# Fitting a nanobody to a bacterial dehydratase

A largely helical surface that mixes oily side chains with acids and bases poses a double problem: a binder must cover the oily patches without burying charges that have no partner. The target here is 4a-hydroxytetrahydrobiopterin dehydratase from Flavobacteriales, possibly a single domain of it, and the binder is a nanobody. Every structure and binding effect described is computed, not measured.

Target sequence: MNTHGLNKSLKNLKYNWKIIDNKIQIKVEFKDFVTAFEFMQEISKECIRINHHPNWTNSYNKLKISLFTHDLQKITDLDFKLAKIIDHKLSEYKI

Starting nanobody: QVQLVESGGGLVQPGRSLRLSCAASGYDISTAGVAWYRQAPGKQRELVASITSFNSTMYADSVKGRFTISRDNGKNTVYLQMNSLKPEDTAVYYCNVLRKDYWGQGTQVTVSS

Predicted complex (target, then binder):
């Protein structure tokens, strides 16, 4: 996917996703740890279903999610598919 | 329209037990995590206990071993069993559906001799 396609796909996402280190990334802050953990459990169900998984770091109420297709060593449509799923689930939480 | 209704609060002596209920309508709580929070006068709201959609539980250190959270998905209800109550447990107790951030109106628990 070229730079124009990446920027267009990024603009179609609802939340503040950025391209960092050739990955699409979002940082989210939840009200507490139990809410962040519930969100991660809900996303994990979707990751299994589509067989695509994030690299993520959780510290208490903070969650960093990075998406990248390692097989192809680039951002792909699968990364944006998961990002849209994450956006939808985020809309179900007050953040 | 989603409603959460807490019940079971009251005035009790130290060492006694209460069972709080959080009944949900308009939303199926079997698919979501639920938590109990409490707020004492002049203090911030604090987590008491939570149960995830995978039925994993967590407790605040101050209540561990005394309180038990559980759910009955057939009744669309989450419970908080509170044993060995202490004056410092005095607060308004709220249930919260984590995913949608739905809150009830709260139920008062007062532990006093």
């Amino acid at each position: 996917m070229n730079t124009h396609g990446l920027n267009k796909s990024l603009k179609n996402l609802k939340y503040n996703w950025k391209i960092i280190d050739n990955k699409i990334q979002i940082k989210v802050e939840f009200k507490d740890f139990v809410t962040a953990f519930e969100f991660m459990q809900e996303i994990s169900k979707e990751c299994i279903r589509i067989n695509h998984h994030p690299n993520w770091t959780n510290s208490y109420n903070k969650l960093k999610i990075s998406l990248f297709t390692h097989d192809l060593q680039k951002i792909t449509d699968l990364d944006f598919k998961l990002a849209k799923i994450i956006d939808h689930k985020l809309s179900e939480y007050k953040i | 329209q989603v409603q959460l209704v807490e019940s079971g609060g009251g005035l009790v002596q130290p060492g006694r037990s209460l069972r709080l209920s959080c009944a949900a309508s308009g939303y199926d709580i079997s698919t979501a995590g639920v938590a109990w929070y409490r707020q004492a006068p002049g203090k911030q709201r604090e987590l008491v206990a939570s149960i995830t959609s995978f039925n994993s539980t967590m407790y605040a250190d101050s209540v561990k071993g005394r309180f038990t959270i559980s759910r009955d998905n057939g009744k669309n209800t989450v419970y908080l069993q509170m044993n060995s109550l202490k004056p410092e447990d005095t607060a308004v107790y709220y249930c919260n559906v984590l995913r949608k951030d739905y809150w009830g109106q709260g139920t008062q628990v007062t532990v006093s001799s």

Numbering runs sequentially along each chain rather than by an antibody scheme. Each trial makes one edit to the binder's current lead, the best design so far. The first lead is the starting nanobody, which has no reliable predicted placement on the target.

## The three binding loops

Q: With no contacts yet established, what does Ser53 to Met do in CDR2?

A: It is expected to hurt. The placement stays uncertain, so contacts cannot explain why.

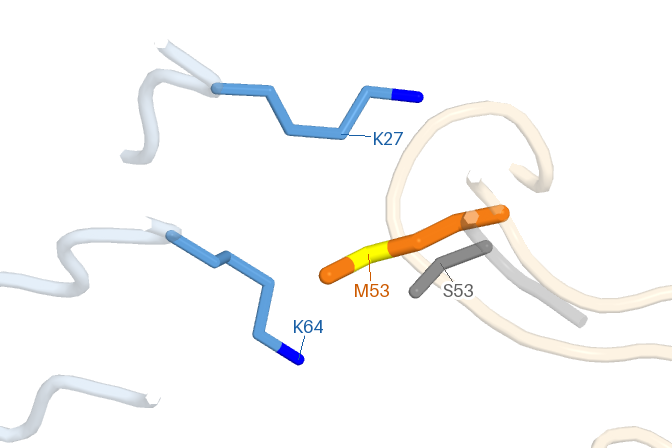
Ser53 to Met with target Lys27 and Lys64, old binder overlaid on the new pose; close-ups show old side chains gray, new ones orange and target residues blue. Dashes in these pictures mark polar contacts in a single prediction; only those that persist from model to model count as bonds in the text.

Q: What about Gly33 to Ala in CDR1, where the glycine has no known partner?

A: This edit is also expected to hurt. Adding a methyl group brings no dependable pose.

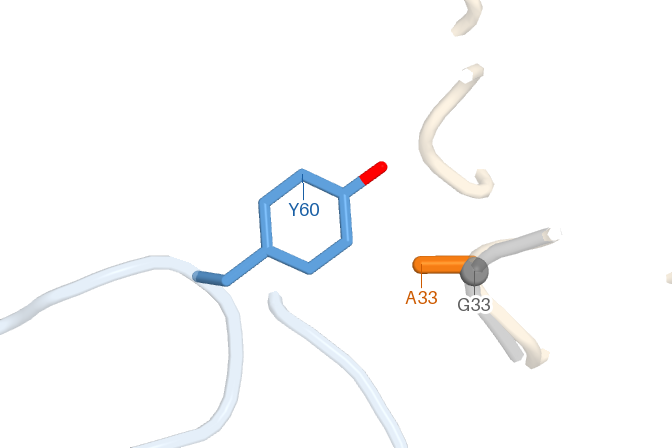
Gly33 to Ala with target Tyr60, old binder overlaid on the new pose.

Q: How does Leu98 to Asn fare in CDR3, with the leucine's contacts likewise unknown?

A: The polar replacement is expected to hurt, and the binder remains unplaced.

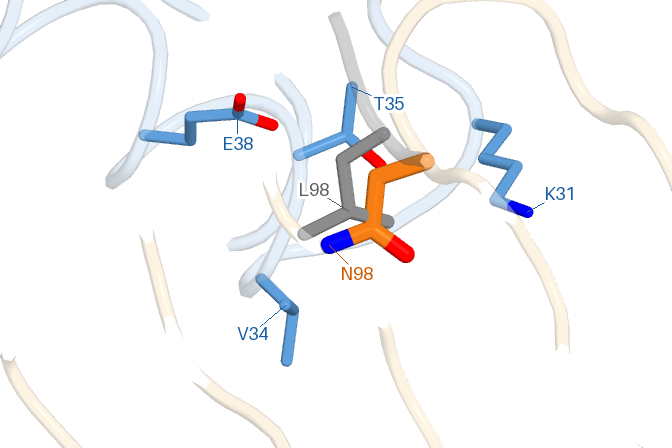
Leu98 to Asn with target Lys31, Val34, Thr35 and Glu38.

Q: What happens with Gly33 to Tyr, a much larger side chain for that unplaced glycine?

A: Again the edit is expected to hurt, with no trustworthy interface to interpret. The starting nanobody remains the current lead.

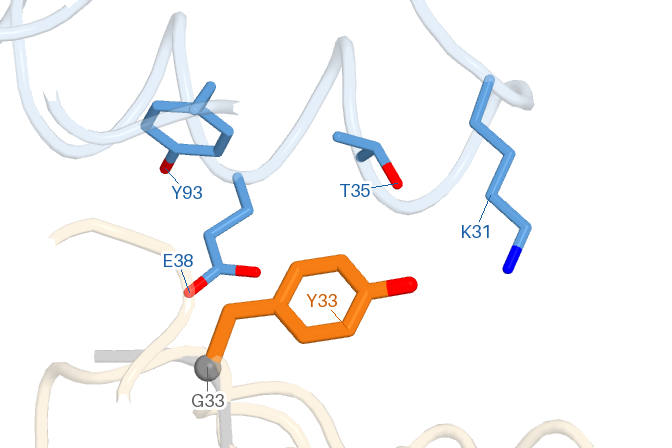
Gly33 to Tyr with target Lys31, Thr35, Glu38 and Tyr93, old binder overlaid on the new pose.

Q: CDR3's Lys100 has no established contacts either. What does Lys100 to His do?

A: It is expected to help and is carried forward. A credible pose appears, with His100 resting against target Glu92 and hydrogen bonding to its backbone through both side chain and backbone. A compact, mostly neutral ring may suit this spot better than a long, flexible cation.

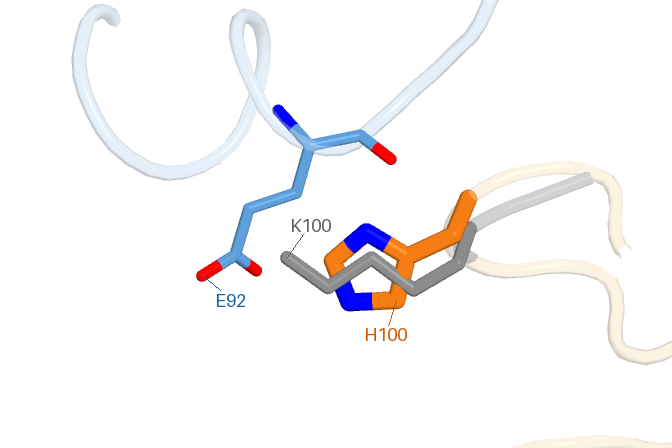
Lys100 to His with target Glu92.

## Around the target's Phe37, Glu38 and Glu42

Q: Ser56 in CDR2 makes no consistent contact with the target. What comes of Ser56 to Phe?

A: This edit is expected to help, and it joins the current lead. Phe56 lies against target Phe37, while binder Met58 gains contact with target Val34. The ring probably covers an oily surface that serine could not reach.

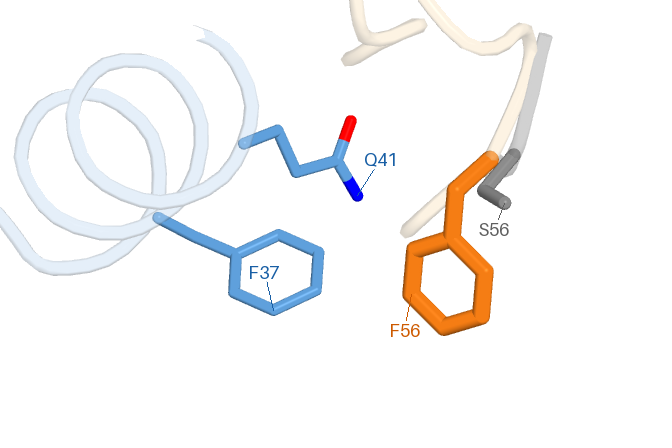
Ser56 to Phe with target Phe37 and Gln41.

Q: Binder Arg99 forms salt bridges with target Glu42 and Glu92, presses against Glu92 and Tyr93, and sits near the like charge of Lys89. How does Arg99 to Tyr fare?

A: It is expected to hurt badly. The pose becomes unreliable, probably because neutral tyrosine cannot replace a positive charge between acids.

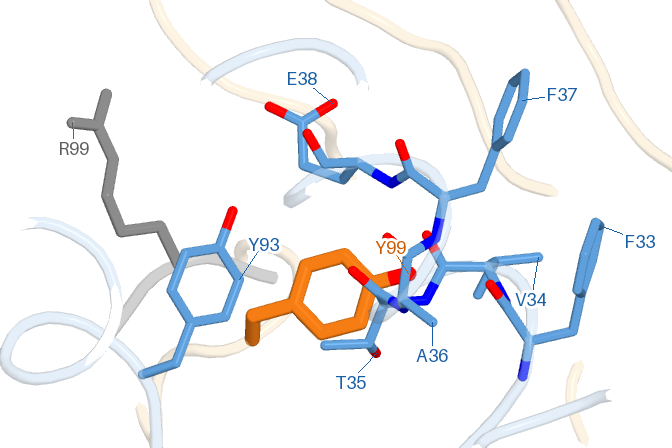
Arg99 to Tyr with target Phe33 through Glu38 and Tyr93, variant overlaid on the earlier design's pose.

Q: Binder Ser53 now hydrogen bonds to target Glu38 through its side chain and backbone. What does Ser53 to Met do in this setting?

A: The edit is expected to hurt greatly, and the placement is lost. Methionine adds bulk and has no hydroxyl to offer the carboxylate, either of which could be responsible.

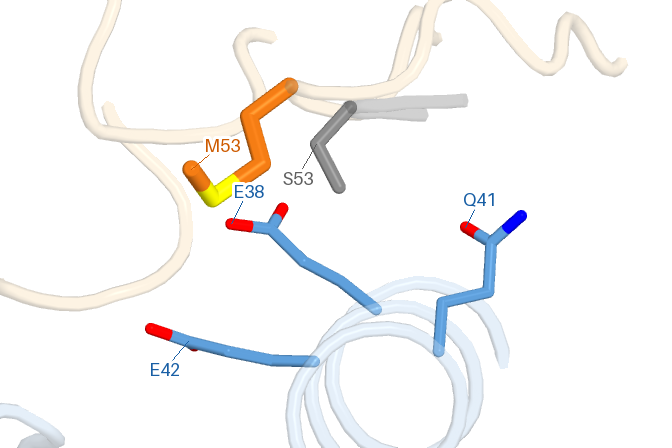
Ser53 to Met with target Glu38, Gln41 and Glu42.

Q: Binder Thr52 nestles against target Phe37 and Gln41 and hydrogen bonds to Gln41. What follows from Thr52 to Asn?

A: Asparagine is expected to hurt considerably. It keeps the hydrogen bond but leans on target Glu38 instead. Binder Phe54 gains contact with target Glu42, and binder Arg99 a backbone hydrogen bond with target Lys94. These gains apparently cannot replace threonine's snug fit.

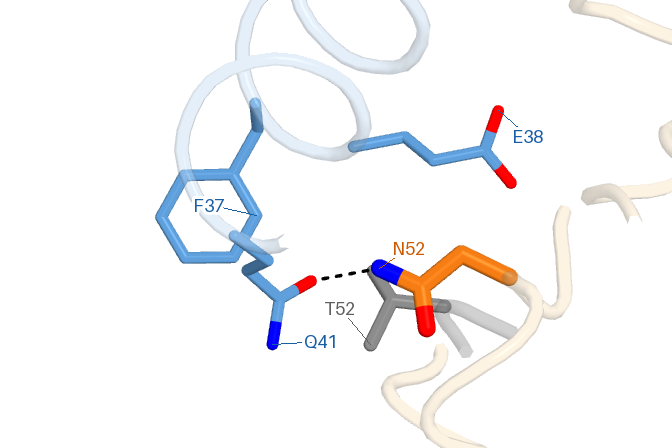
Thr52 to Asn with target Phe37, Glu38 and Gln41.

## Around the target's Val34 and Lys31

Q: Ser50 in CDR2 touches target Val34. What is the effect of Ser50 to Thr?

A: It is expected to hurt. Thr50 still meets Val34, but binder Met58 loses contact with target Phe33, suggesting that the extra methyl crowds this region.

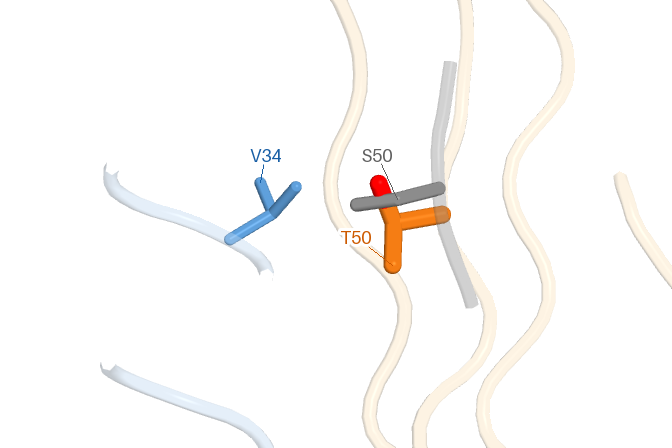
Ser50 to Thr with target Val34.

Q: Binder Gly33 only grazes target Glu38. What does Gly33 to Pro do?

A: Proline is expected to hurt severely and leaves no dependable pose. Its ring takes up room and restricts the backbone, which may distort CDR1.

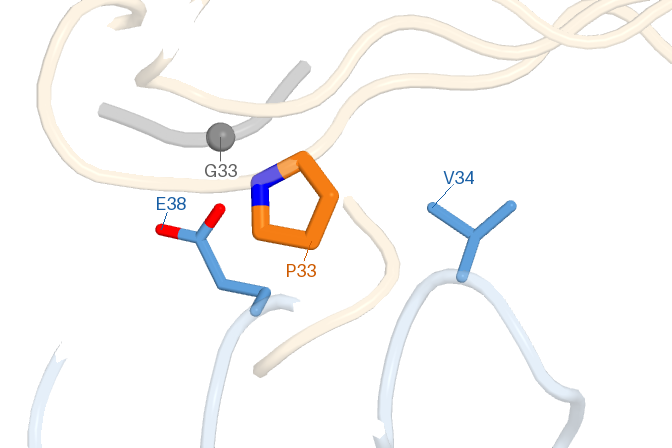
Gly33 to Pro with target Val34 and Glu38.

Q: Binder Leu98 now lies against target Val34, Thr35 and Glu38. How does Leu98 to Asn fare here?

A: The edit is expected to hurt a great deal, and the pose no longer holds. A polar amide is probably a poor cover for the nonpolar parts of these residues.

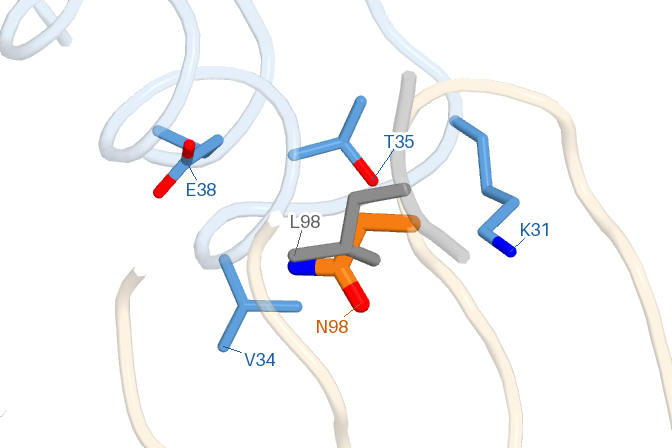
Leu98 to Asn with target Lys31, Val34, Thr35 and Glu38.

Q: With binder Gly33 at the edge of target Glu38, what does Gly33 to Tyr do in the current lead?

A: It is expected to hurt badly, leaving the placement uncertain. Every replacement tried here fares worse than glycine, so the position may need its small size or backbone freedom.

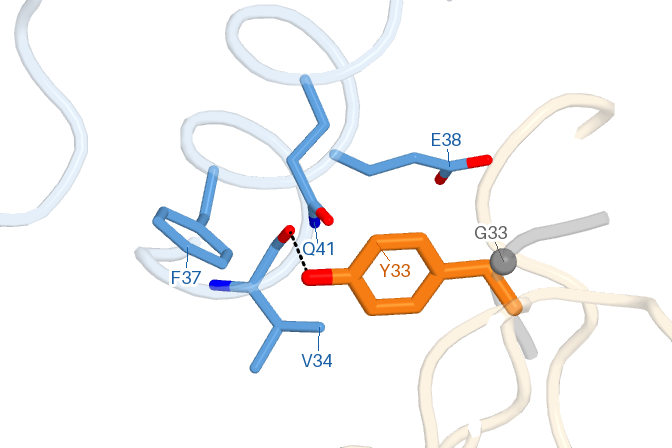
Gly33 to Tyr with target Val34, Phe37, Glu38 and Gln41.

Q: Asn96 in CDR3 hydrogen bonds to target Lys31. What results from Asn96 to Asp?

A: Aspartate is expected to hurt greatly, and no reliable pose remains. The lysine contact does not explain this, since an acid could pair with it. One possibility is that a charge is costly to bury here.

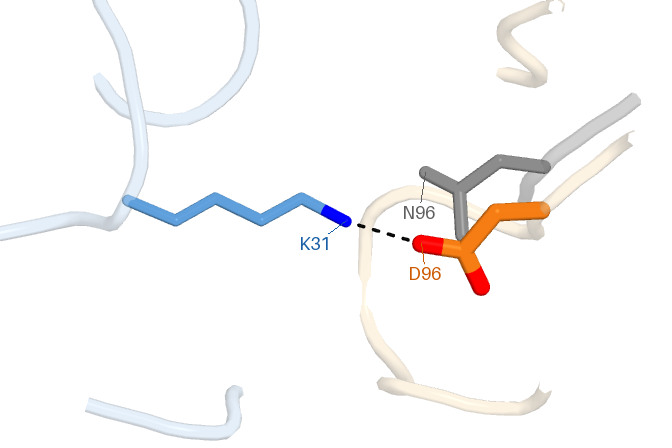
Asn96 to Asp with target Lys31.

Q: What about Leu98 to Ser, at the leucine covering target Val34, Thr35 and Glu38?

A: This too is expected to hurt severely, with the pose lost. Serine and asparagine are both smaller and more polar than leucine, which points to a need for nonpolar bulk.

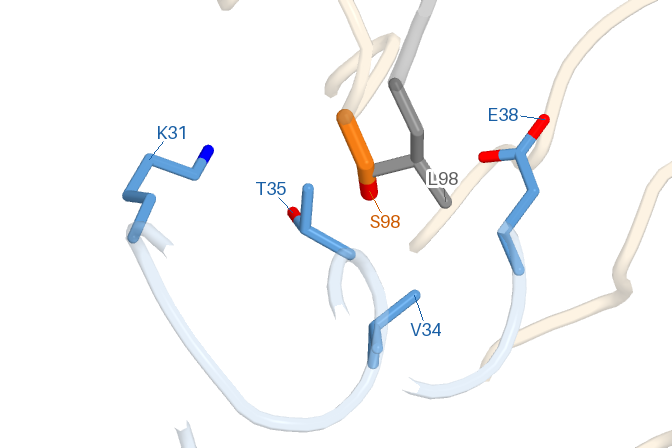
Leu98 to Ser with target Lys31, Val34, Thr35 and Glu38.

Q: Returning to the serine against target Val34, what does Ser50 to Ala do?

A: Alanine is expected to help and becomes part of the current lead. It keeps the Val34 contact, and binder Phe54 gains a backbone hydrogen bond to target Gln41. Binder His100 loses its side-chain hydrogen bond to target Glu92, and binder Asp101 no longer rests on target Lys94. Together with the threonine result, this suggests a tight, oily spot suited to a small nonpolar group.

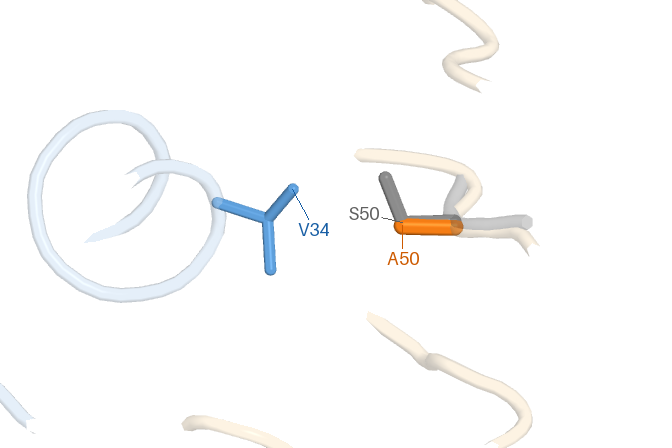
Ser50 to Ala with target Val34.

## The target's Phe33 and Phe37

Q: Met58 in CDR2 lies across target Phe33 and Val34. How does Met58 to Ile compare?

A: It is expected to make little difference, so methionine stays. Ile58 keeps Val34 and trades Phe33 for Phe37, perhaps an even exchange of nonpolar surface.

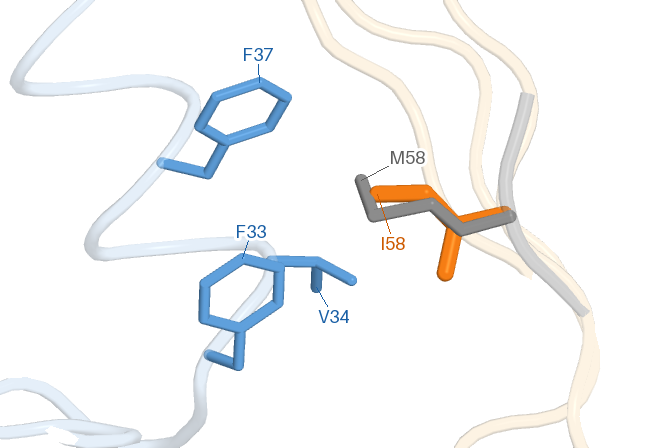
Met58 to Ile with target Phe33, Val34 and Phe37.

Q: Binder Phe56 rests on target Phe37. What does Phe56 to Tyr change?

A: Predicted binding is about the same, and phenylalanine is kept. Tyr56 still meets Phe37, though binder Phe54 loses its backbone hydrogen bond to target Gln41. The shared ring seems to matter more than the hydroxyl.

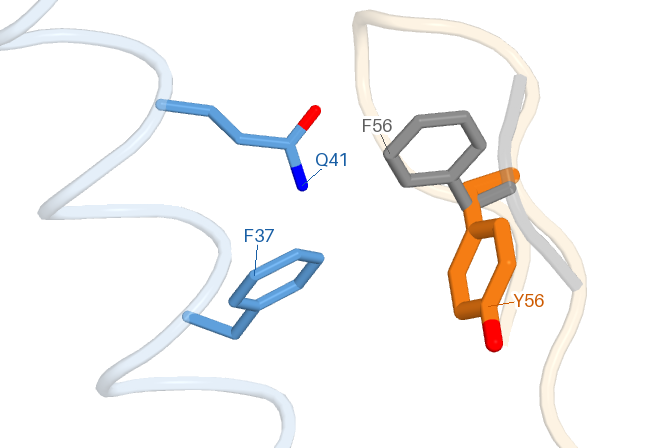
Phe56 to Tyr with target Phe37 and Gln41.

## The whole interface

The best design carries Lys100 to His, Ser56 to Phe and Ser50 to Ala. It has a confidently modelled interface and is predicted to bind far better than the start.

Final nanobody: QVQLVESGGGLVQPGRSLRLSCAASGYDISTAGVAWYRQAPGKQRELVAAITSFNFTMYADSVKGRFTISRDNGKNTVYLQMNSLKPEDTAVYYCNVLRHDYWGQGTQVTVSS

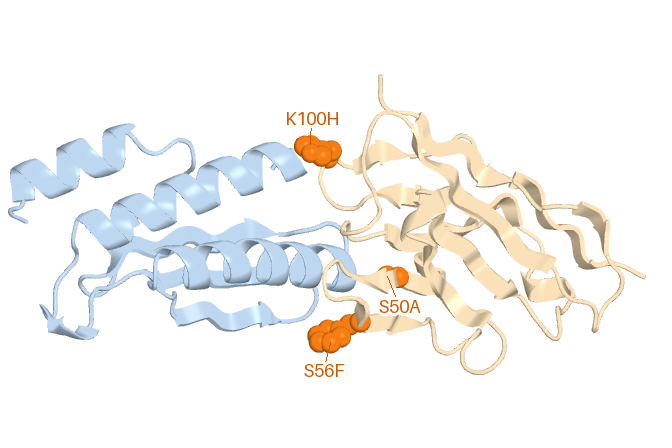
The final complex, with the target pale blue, the binder pale orange and side chains that differ from the start as orange spheres.

The predictions favor nonpolar cover for the target's Phe33, Val34 and Phe37. On the binder, that means small Ala50, an aromatic ring at 56, methionine or isoleucine at 58, and bulky Leu98. Framework Leu47 also touches target Val34, though it is untested.

Around this patch, they favor specific polar partners: binder Thr52 for target Gln41, Ser53 for target Glu38, positively charged Arg99 for target Glu42 and Glu92, His100 against target Glu92, and neutral Asn96 for target Lys31. Among other untested positions, binder Phe54 meets target Gln41 and Lys45, Asp101 pairs with target Lys31, and framework Tyr37 contacts target Lys31 and Asp32.

The predictions argue against replacing binder Gly33, enlarging position 50, putting small polar residues at 98, or making position 96 acidic. They also disfavor giving up the threonine at 52, the serine at 53 or the positive charge at 99.